A glutamate on a helix near the target's N terminus stands out at this site, a charged side chain beside a hydrophobic pair of valines. The target is a bacterial blasticidin-S deaminase, and the binder is a nanobody (VHH) of 122 residues. Every structure and binding outcome here is computed by a model, and none is measured.

Target sequence: MKPLDFSELLVVAKENLNPKMTARNCEAGHVSCALQTTSGTIYTGVAITVPCGIGFCAEHAAIAAMINNDESRISKLVTVYKDGSILAPCGRCREFISQVDDQNDDCQILLENNIVATLAELLPEKWDKPVF

Starting binder sequence: QVQLVESGGGLVQAGGSLRLSCAASGLTDSIKLMGWFRQAPGKEREFVAAIFRSGFTFYADSVKGRFTISRDNSKNTQYLQMNSLKPEDTAVYYCAASSTLNPYREKFYDYWGQGTQVTVSS

In silico complex, binder last:
């Protein structure tokens, strides 16, 4: 079985975009995340934006789908906006990726300009690192 | 209920071409991906090609450059154009559909046709 490369995973993230208003104050599908687990399975998610601070990021939705299928270790992740541009995960999403599996420091994340960084590079001083 | 019906299989000499069709009915917006798998006698079913709703395509290495998957959204039909056929392409070919964006693994395809036989003679 051939794992997807980032150019293919980016196409998956873009294919999953579905921007719309589901209610007068609920925008969904304008941000899409695709992740591939170390087993090769792809999970996707979209953002939900609502007032009162209760929406959540596309990465959270993709991770929830992954967890619901008994997987937690991510190999590759990319997030896109509805115009097709690549977004870096926000700090909250970086922390979430880190906390769902101890080995997710190795997760590769596609950034603008075809730069690939590991989660370790994007979250170098974790709050929960070991204390001696 | 999603139903998939393949057609276009048959006997062809090595080096020849065939075009398989898969007519789909009952498709819902949840169907993200359509594809083709094949199973030769005594072998496991293997991935051949897949296509996203957007038209982006995926191919197994063994068929890349010889097979072309396409779709006609107006007819809810997908096609597999098979050129430069070899005896090792002999198999039952299955049309499949998935509600996920996982193109390569058969376990992610929710709906399957009954299959159409392709036989390539030397």
């Amino acid at each position: 079985m051939k794992p997807l490369d980032f150019s293919e995973l980016l196409v998956v993230a873009k294919e999953n975009l579905n921007p719309k208003m589901t209610a007068r104050n609920c925008e969904a599908g304008h941000v899409s995340c695709a992740l591939q687990t170390t087993s090769g399975t792809i999970y996707t998610g979209v953002a939900i934006t609502v007032p009162c601070g209760i929406g959540f990021c596309a990465e959270h939705a993709a991770i929830a789908a992954m967890i619901n299928n008994d997987e937690s270790r991510i190999s590759k992740l990319v997030t896109v906006y509805k115009d097709g541009s690549i977004l870096a995960p926000c700090g909250r999403c970086r922390e979430f990726i880190s906390q769902v599996d101890d080995q997710n420091d190795d997760c590769q994340i596609l950034l603008e300009n075809n730069i690939v960084a590991t989660l370790a590079e994007l979250l170098p001083e974790k709050w929960d690192k070991p204390v001696f | 209920q999603v139903q998939l019906v393949e057609s276009g299989g048959g006997l062809v000499q090595a080096g020849g071409s065939l075009r398989l069709s898969c007519a789909a009915s009952g498709l819902t917006d949840s169907i993200k991906l359509m594809g083709w798998f094949r199973q030769a006698p005594g072998k496991e079913r293997e991935f051949v090609a897949a296509i996203f709703r957007s038209g982006f395509t995926f191919y197994a290495d063994s068929v890349k450059g010889r097979f072309t998957i396409s779709r006609d959204n107006s007819k809810n039909t997908q096609y597999l154009q098979m050129n430069s056929l070899k005896p090792e392409d002999t198999a039952v070919y299955y049309c499949a559909a998935s509600s996920t964006l996982n193109p390569y693994r058969e376990k992610f395809y929710d709906y399957w046709g009954q299959g159409t036989q392709v036989t390539v003679s030397s």

Positions are counted sequentially along each chain, without an antibody numbering scheme. That glutamate is the target's E15, and it shares its helix with E8, V11, V12 and N16. The site also includes the target's N-terminal loop residues M1, K2 and L4, and its strand residues G40, T41, I42 and T44. The binder meets this surface mainly through CDR2 and CDR3. Each trial makes substitutions in the parent sequence, meaning the best binder up to that point, and is compared with it.

## Trial 1: position 101

Changing L to I at position 101, in CDR3, sends computed binding sharply down. The parent's L101 rests against V12, E15 and N16 on the target helix, whereas the variant has no reliable pose. Isoleucine is about as large and hydrophobic as leucine but branches closer to the backbone, so shape probably matters here. L101 stays.

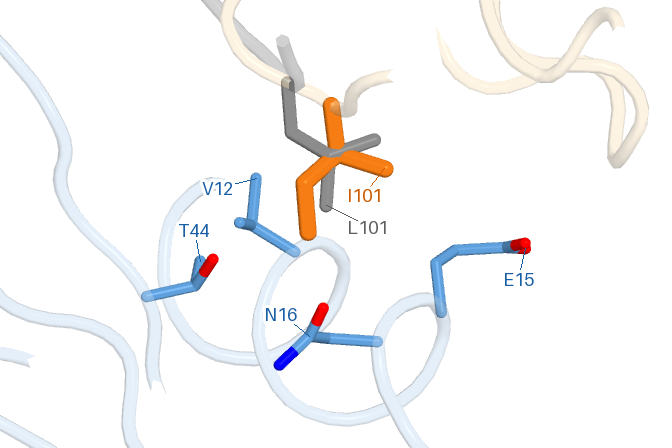
L to I at position 101 beside target V12, E15, N16 and T44, with the old side chain in gray, the new one in orange and target residues in blue. Throughout, dashed lines are the polar contacts of just the one model drawn; a bond that most other predictions lack is treated as absent in the text.

## Trial 2: position 104

With Y to F at position 104, also in CDR3, computed binding goes far down. Y104 lies against the target's L4 and hydrogen bonds to its E8. Phenylalanine keeps the ring but lacks the hydroxyl, and the model cannot place the variant with confidence. Losing the bond to E8 is a likely cause, and the parent sequence is kept.

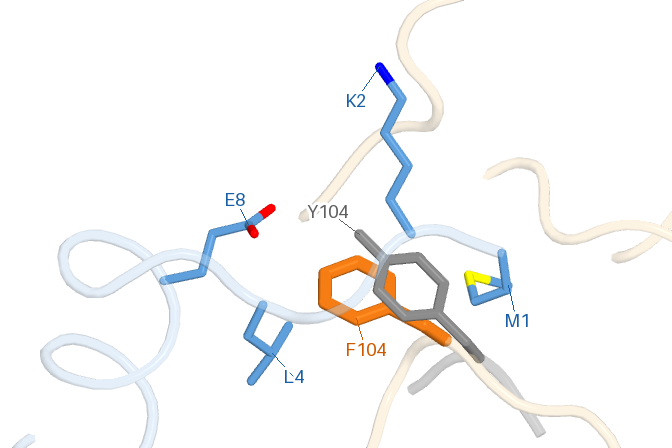
Y to F at position 104, with target M1, K2, L4 and E8.

## Trial 3: position 58

Substituting F to H at position 58, in CDR2, takes computed binding steeply down. F58 leans on the target's E8, and no dependable pose emerges with histidine. The smaller, more polar ring may cover the glutamate's carbon chain less well, even though histidine can in principle pair with a carboxylate. The substitution is dropped.

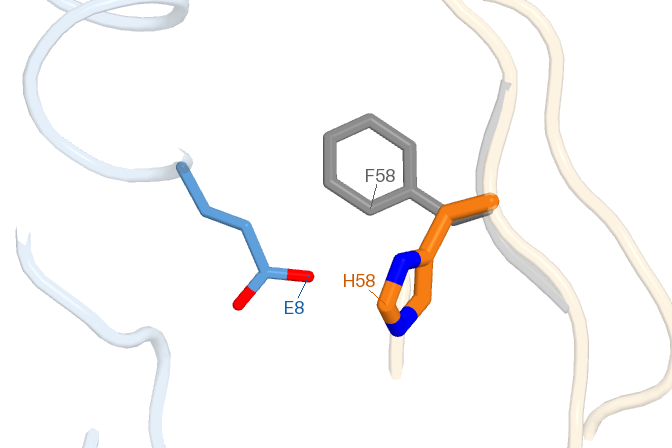
F to H at position 58 near target E8, with the variant overlaid on the parent's pose.

## Trial 4: position 52

The substitution is F to K at position 52, in CDR2, and computed binding goes down by a wide margin. F52 spans V11, V12 and E15 of the target, while the lysine variant finds no convincing placement. A positive charge might seem suited to E15, but a flexible, charged chain is probably a poor cover for the valines. F52 remains.

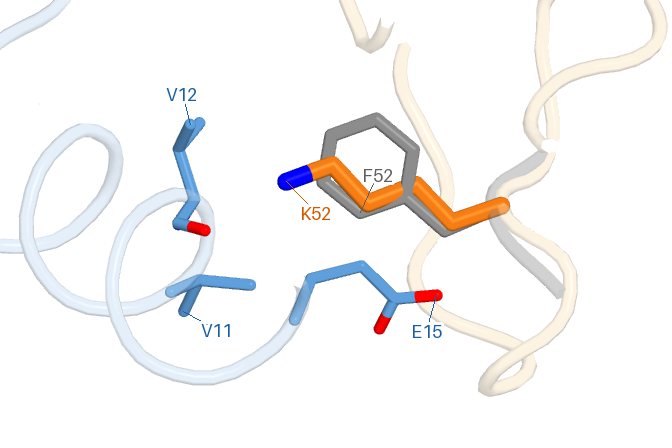
F to K at position 52, superposed on the parent's pose, with target V11, V12 and E15.

## Trial 5: position 54

After S to Y at position 54, in CDR2, computed binding is sharply down. S54 hydrogen bonds to the target's E15 through both backbone and side chain, and the variant's pose is uncertain. Tyrosine also has a hydroxyl, but holds it much farther out, presumably too far to reproduce this close grip. The parent sequence is unchanged.

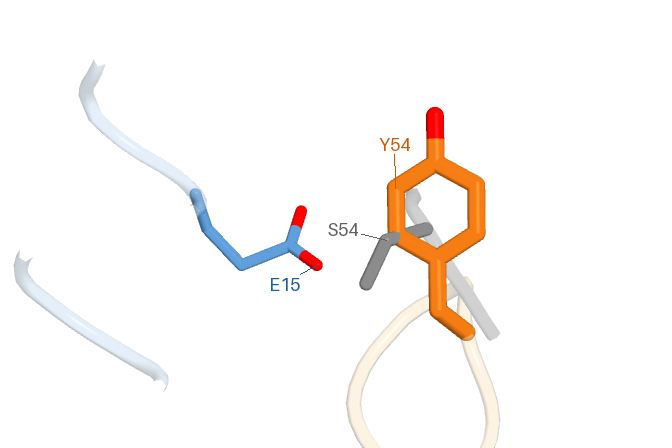
S to Y at position 54, with target E15.

## Trial 6: position 56

Computed binding goes up with F to Y at position 56, in CDR2. The old and new rings both sit against the target's V11, so the contacts do not explain the gain. The added hydroxyl may simply suit a ring edge that faces water. Y56 enters the parent sequence.

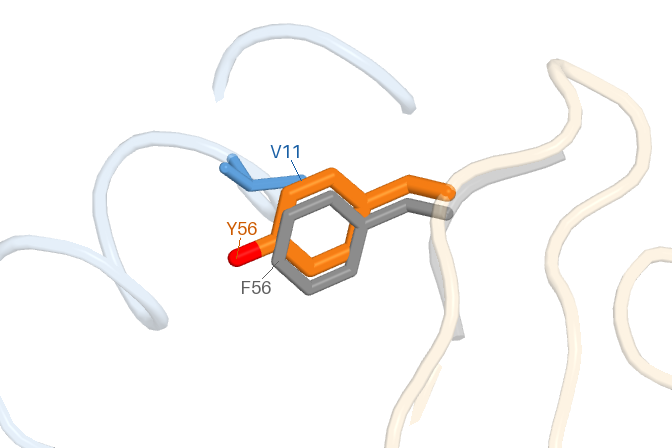
F to Y at position 56, with target V11.

## Trial 7: positions 58 and 104

Pairing F to E at position 58 with Y to W at position 104 drives computed binding far down. Both original residues contact the target's E8, F58 by packing and Y104 by a hydrogen bond, and the variant lacks a trustworthy pose. Glutamate could repel E8, while tryptophan is bulkier than tyrosine and has no hydroxyl. Either or both could be responsible, and neither is kept.

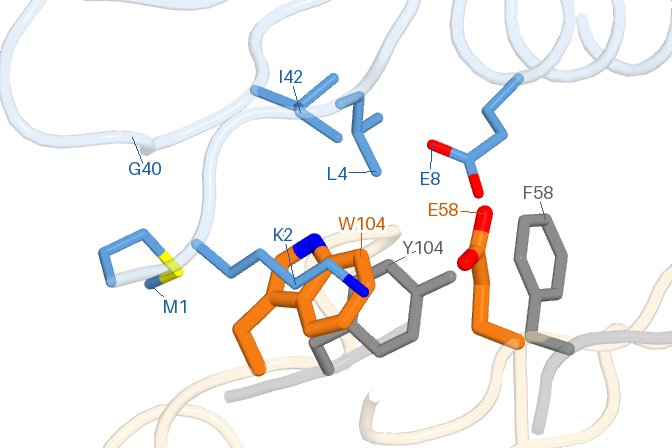
Y to W at position 104 and F to E at position 58, with target M1, K2, L4, E8, G40 and I42.

## Trial 8: position 104

Y to F at position 104, now in the parent carrying Y56, brings computed binding down. This time the variant holds a pose, in which F104 still lies against the target's L4 but the hydrogen bond to E8 is gone. The penalty is milder than in trial 2, perhaps because Y56 steadies the complex. Both backgrounds point to a useful role for the hydroxyl, and Y104 stays.

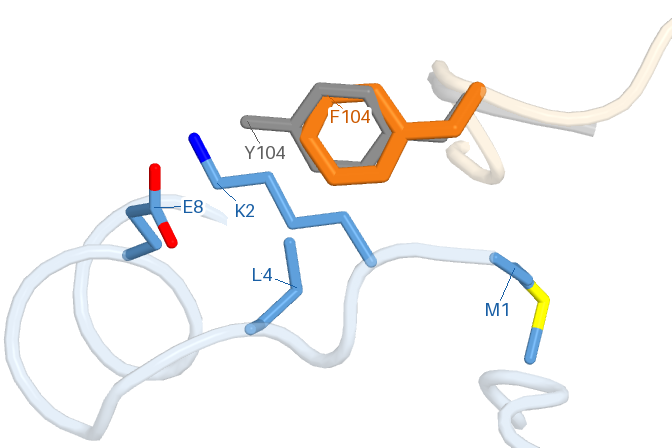
Y to F at position 104 in the Y56 background, with target M1, K2, L4 and E8.

## Trial 9: position 54

For S to D at position 54, computed binding goes steeply down. The parent's serine hydrogen bonds to the target's E15, whereas the aspartate variant cannot be placed reliably. Aspartate is fairly small, but it would put a negative charge beside the glutamate and remove a side-chain donor. Taken with the tyrosine result, this suggests a need for a short, neutral donor. Serine is retained.

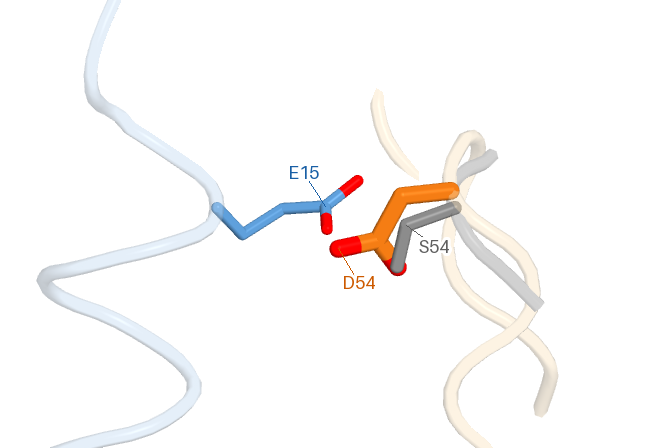
S to D at position 54 beside target E15, with the variant laid over the parent's pose.

## Trial 10: positions 32 and 103

Together, K to R at position 32 in CDR1 and P to I at position 103 in CDR3 move computed binding up. K32 only grazes the target's N16, while R32 hydrogen bonds to it, plausibly helped by arginine's longer reach and broad donor group. P103 brushes the target's I42, and I103 makes similarly light contact with L4, V12 and I42, all hydrophobic partners. The gain cannot be assigned to either substitution alone. Both join the parent sequence.

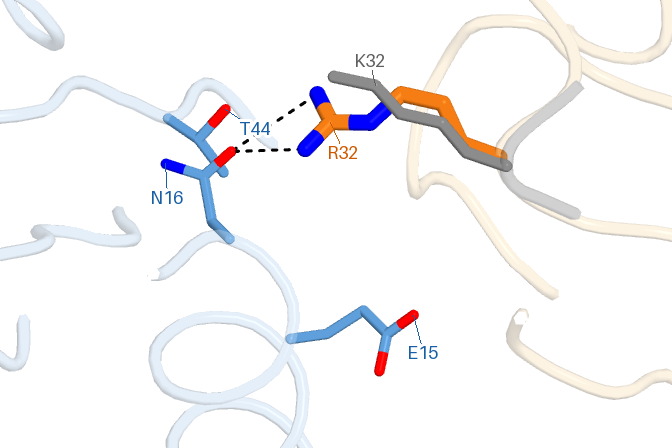
K to R at position 32, with target E15, N16 and T44.

## Trial 11: position 104

Making Y to T at position 104 pushes computed binding a long way down. In the current parent, Y104 lies along the target's K2, L4 and E8 and hydrogen bonds to E8, but T104 packs only against M1. Threonine offers a hydroxyl without the ring that carries it out to the glutamate. Alongside the phenylalanine results, this implies that ring and hydroxyl both matter. The parent keeps Y104.

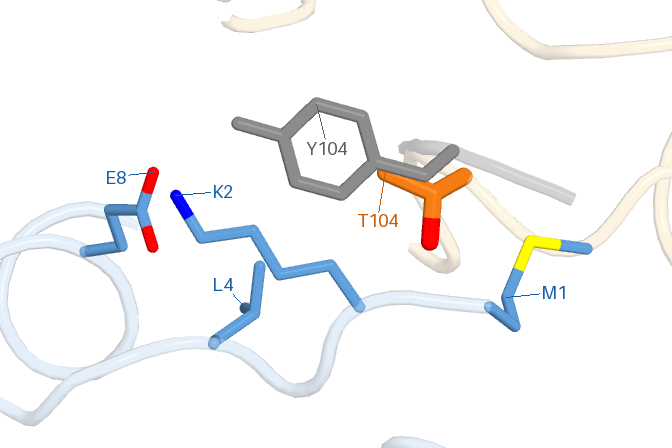
Y to T at position 104, with target M1, K2, L4 and E8.

## Trial 12: position 105

R to N at position 105, in CDR3, sends computed binding up. R105 rests on the target's M1 and hydrogen bonds to the backbone of its S39, while N105 keeps only the M1 contact. Since a hydrogen bond is lost, the contacts do not account for the improvement. A shorter, neutral side chain may be easier to accommodate near the positively charged N terminus and K2 of the target. N105 is carried forward.

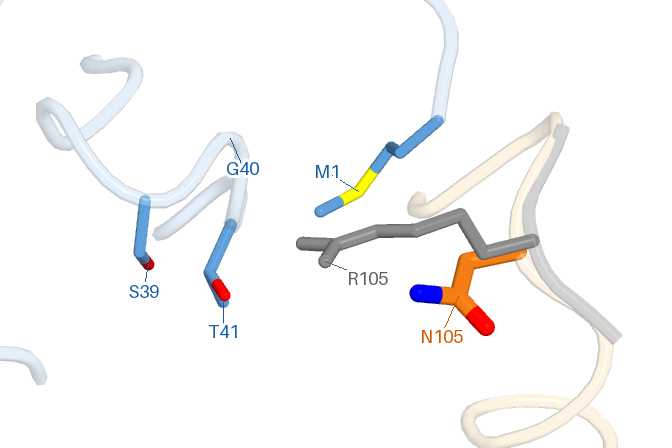
R to N at position 105, with target M1, S39, G40 and T41.

## Trial 13: position 101

Computed binding goes sharply down on changing L to T at position 101. Leucine's packing against the target's V12, E15 and N16 gives way to an uncertain pose. Threonine is smaller and more polar and, like isoleucine, branches next to the backbone. Both results fit a spot that needs leucine's shape, with its bulk farther out. The substitution is discarded.

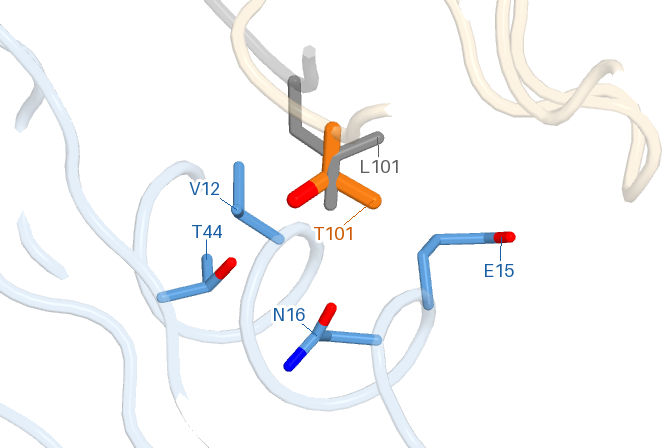
L to T at position 101, with target V12, E15, N16 and T44.

## Trial 14: positions 52 and 102

The combination of F to I at position 52 and N to Y at position 102, in CDR3, leaves computed binding far down. I52 touches the target's E15 but loses the V11 and V12 contacts of F52. N102 packs against the target's I42 and hydrogen bonds to its backbone, whereas Y102 lies along I42, Y43 and T44 and bonds to the backbone of T44.

The whole pose shifts. The binder's F58 gains contact with target V12, Y104 with I42, and F108 with Y43. Meanwhile Y104 leaves the target's K2 and L4, and the binder's framework residue K64 moves away from the like charge of K2. The new contacts apparently fail to repay the lost ones, though the two substitutions cannot be judged separately. Neither is adopted.

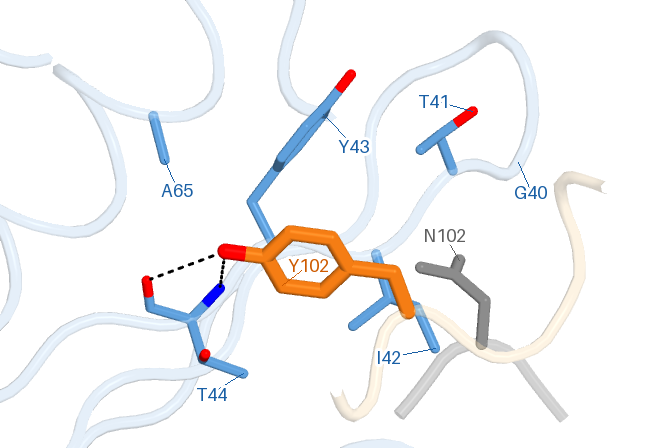
N to Y at position 102, with target G40, T41, I42, Y43, T44 and A65.

## Trial 15: position 52

With F to Y at position 52, computed binding goes down. Y52 covers the target's V11, V12 and E15 just as F52 does, but elsewhere the binder's Y104 loses its packing against E8. The extra hydroxyl may nudge the fit across the interface. The same substitution helps at position 56, so its value depends on the surroundings. F52 is kept.

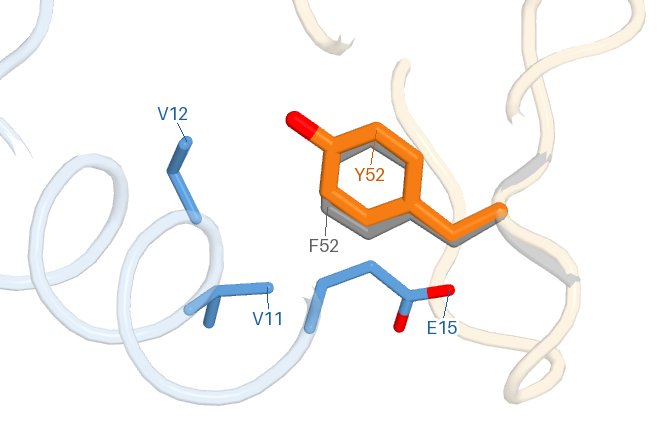
F to Y at position 52, with target V11, V12 and E15.

## Trial 16: position 32

Substituting R to Y at position 32 takes computed binding down. R32 hydrogen bonds to the target's N16, whereas Y32 merely skims E15. The rigid ring seems unable to present a donor where arginine does. This supports a contribution from R32, which stays in the parent sequence.

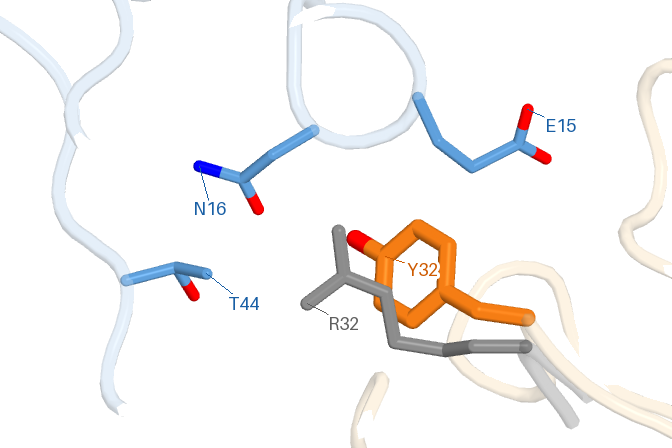
R to Y at position 32, with target E15, N16 and T44.

## Trial 17: positions 32 and 103

When R to Y at position 32 comes with I to L at position 103, computed binding goes far down. Y32 again trades the hydrogen bond to the target's N16 for a faint contact with E15. I103 lightly touches the target's L4 and V12 in this parent, while L103 reaches only L4, and the binder's F58 gains contact with V11. The drop exceeds that of Y32 alone, suggesting that leucine adds a cost in this background, although such slight contacts hardly explain it. Both substitutions are dropped.

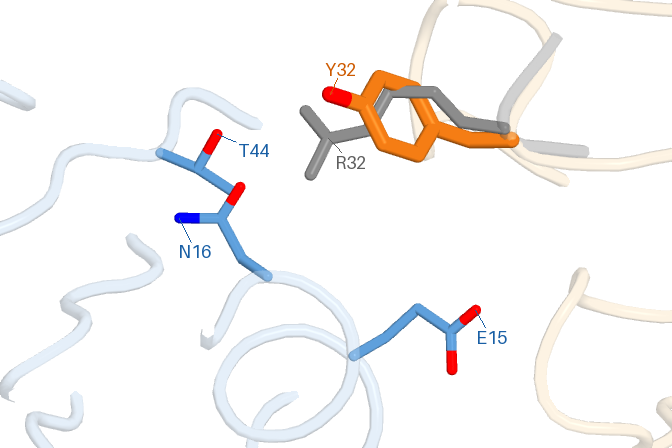
R to Y at position 32 in the variant that also carries L103, with target E15, N16 and T44.

## The resulting binder

The best design is the one from trial 12. It differs from the start by K to R at position 32, F to Y at position 56, P to I at position 103 and R to N at position 105. Its computed binding is far above that of the starting sequence, and its interface is predicted with confidence.

Final binder sequence: QVQLVESGGGLVQAGGSLRLSCAASGLTDSIRLMGWFRQAPGKEREFVAAIFRSGYTFYADSVKGRFTISRDNSKNTQYLQMNSLKPEDTAVYYCAASSTLNIYNEKFYDYWGQGTQVTVSS

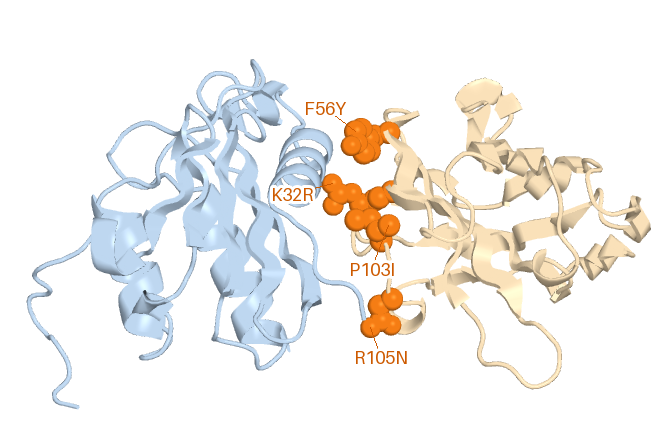
The whole final complex, with the target in pale blue, the binder in pale orange and the side chains that differ from the start as orange spheres.

## What the target wants

The predictions favor close-fitting nonpolar cover on the target helix: phenylalanine at binder position 52 over V11, V12 and E15, leucine at 101 over V12, E15 and N16, and phenylalanine at 58 against E8. Tyrosine is preferred at 56, beside V11.

The favored polar contacts need donors of the right length. Serine at binder position 54 holds the target's E15, helped by the backbone of the binder's R53. Tyrosine at 104 bonds to E8 while lying along the target's N-terminal loop, and arginine at 32 reaches N16. Asparagine is preferred to arginine at 105, next to M1. Isoleucine at 103 belongs to the best design, though it is never tested alone. The binder's N102 and F108 meet the target strand at I42 and T41, but their individual worth is likewise unresolved.

The predictions argue against side chains that branch next to the backbone at 101, lysine or tyrosine at 52, histidine at 58, bulk or negative charge at 54, tyrosine at 32, and losing either the ring or the hydroxyl at 104. On this modelled surface, even a chemically conservative substitution needs to preserve the shape and reach of the contact it replaces.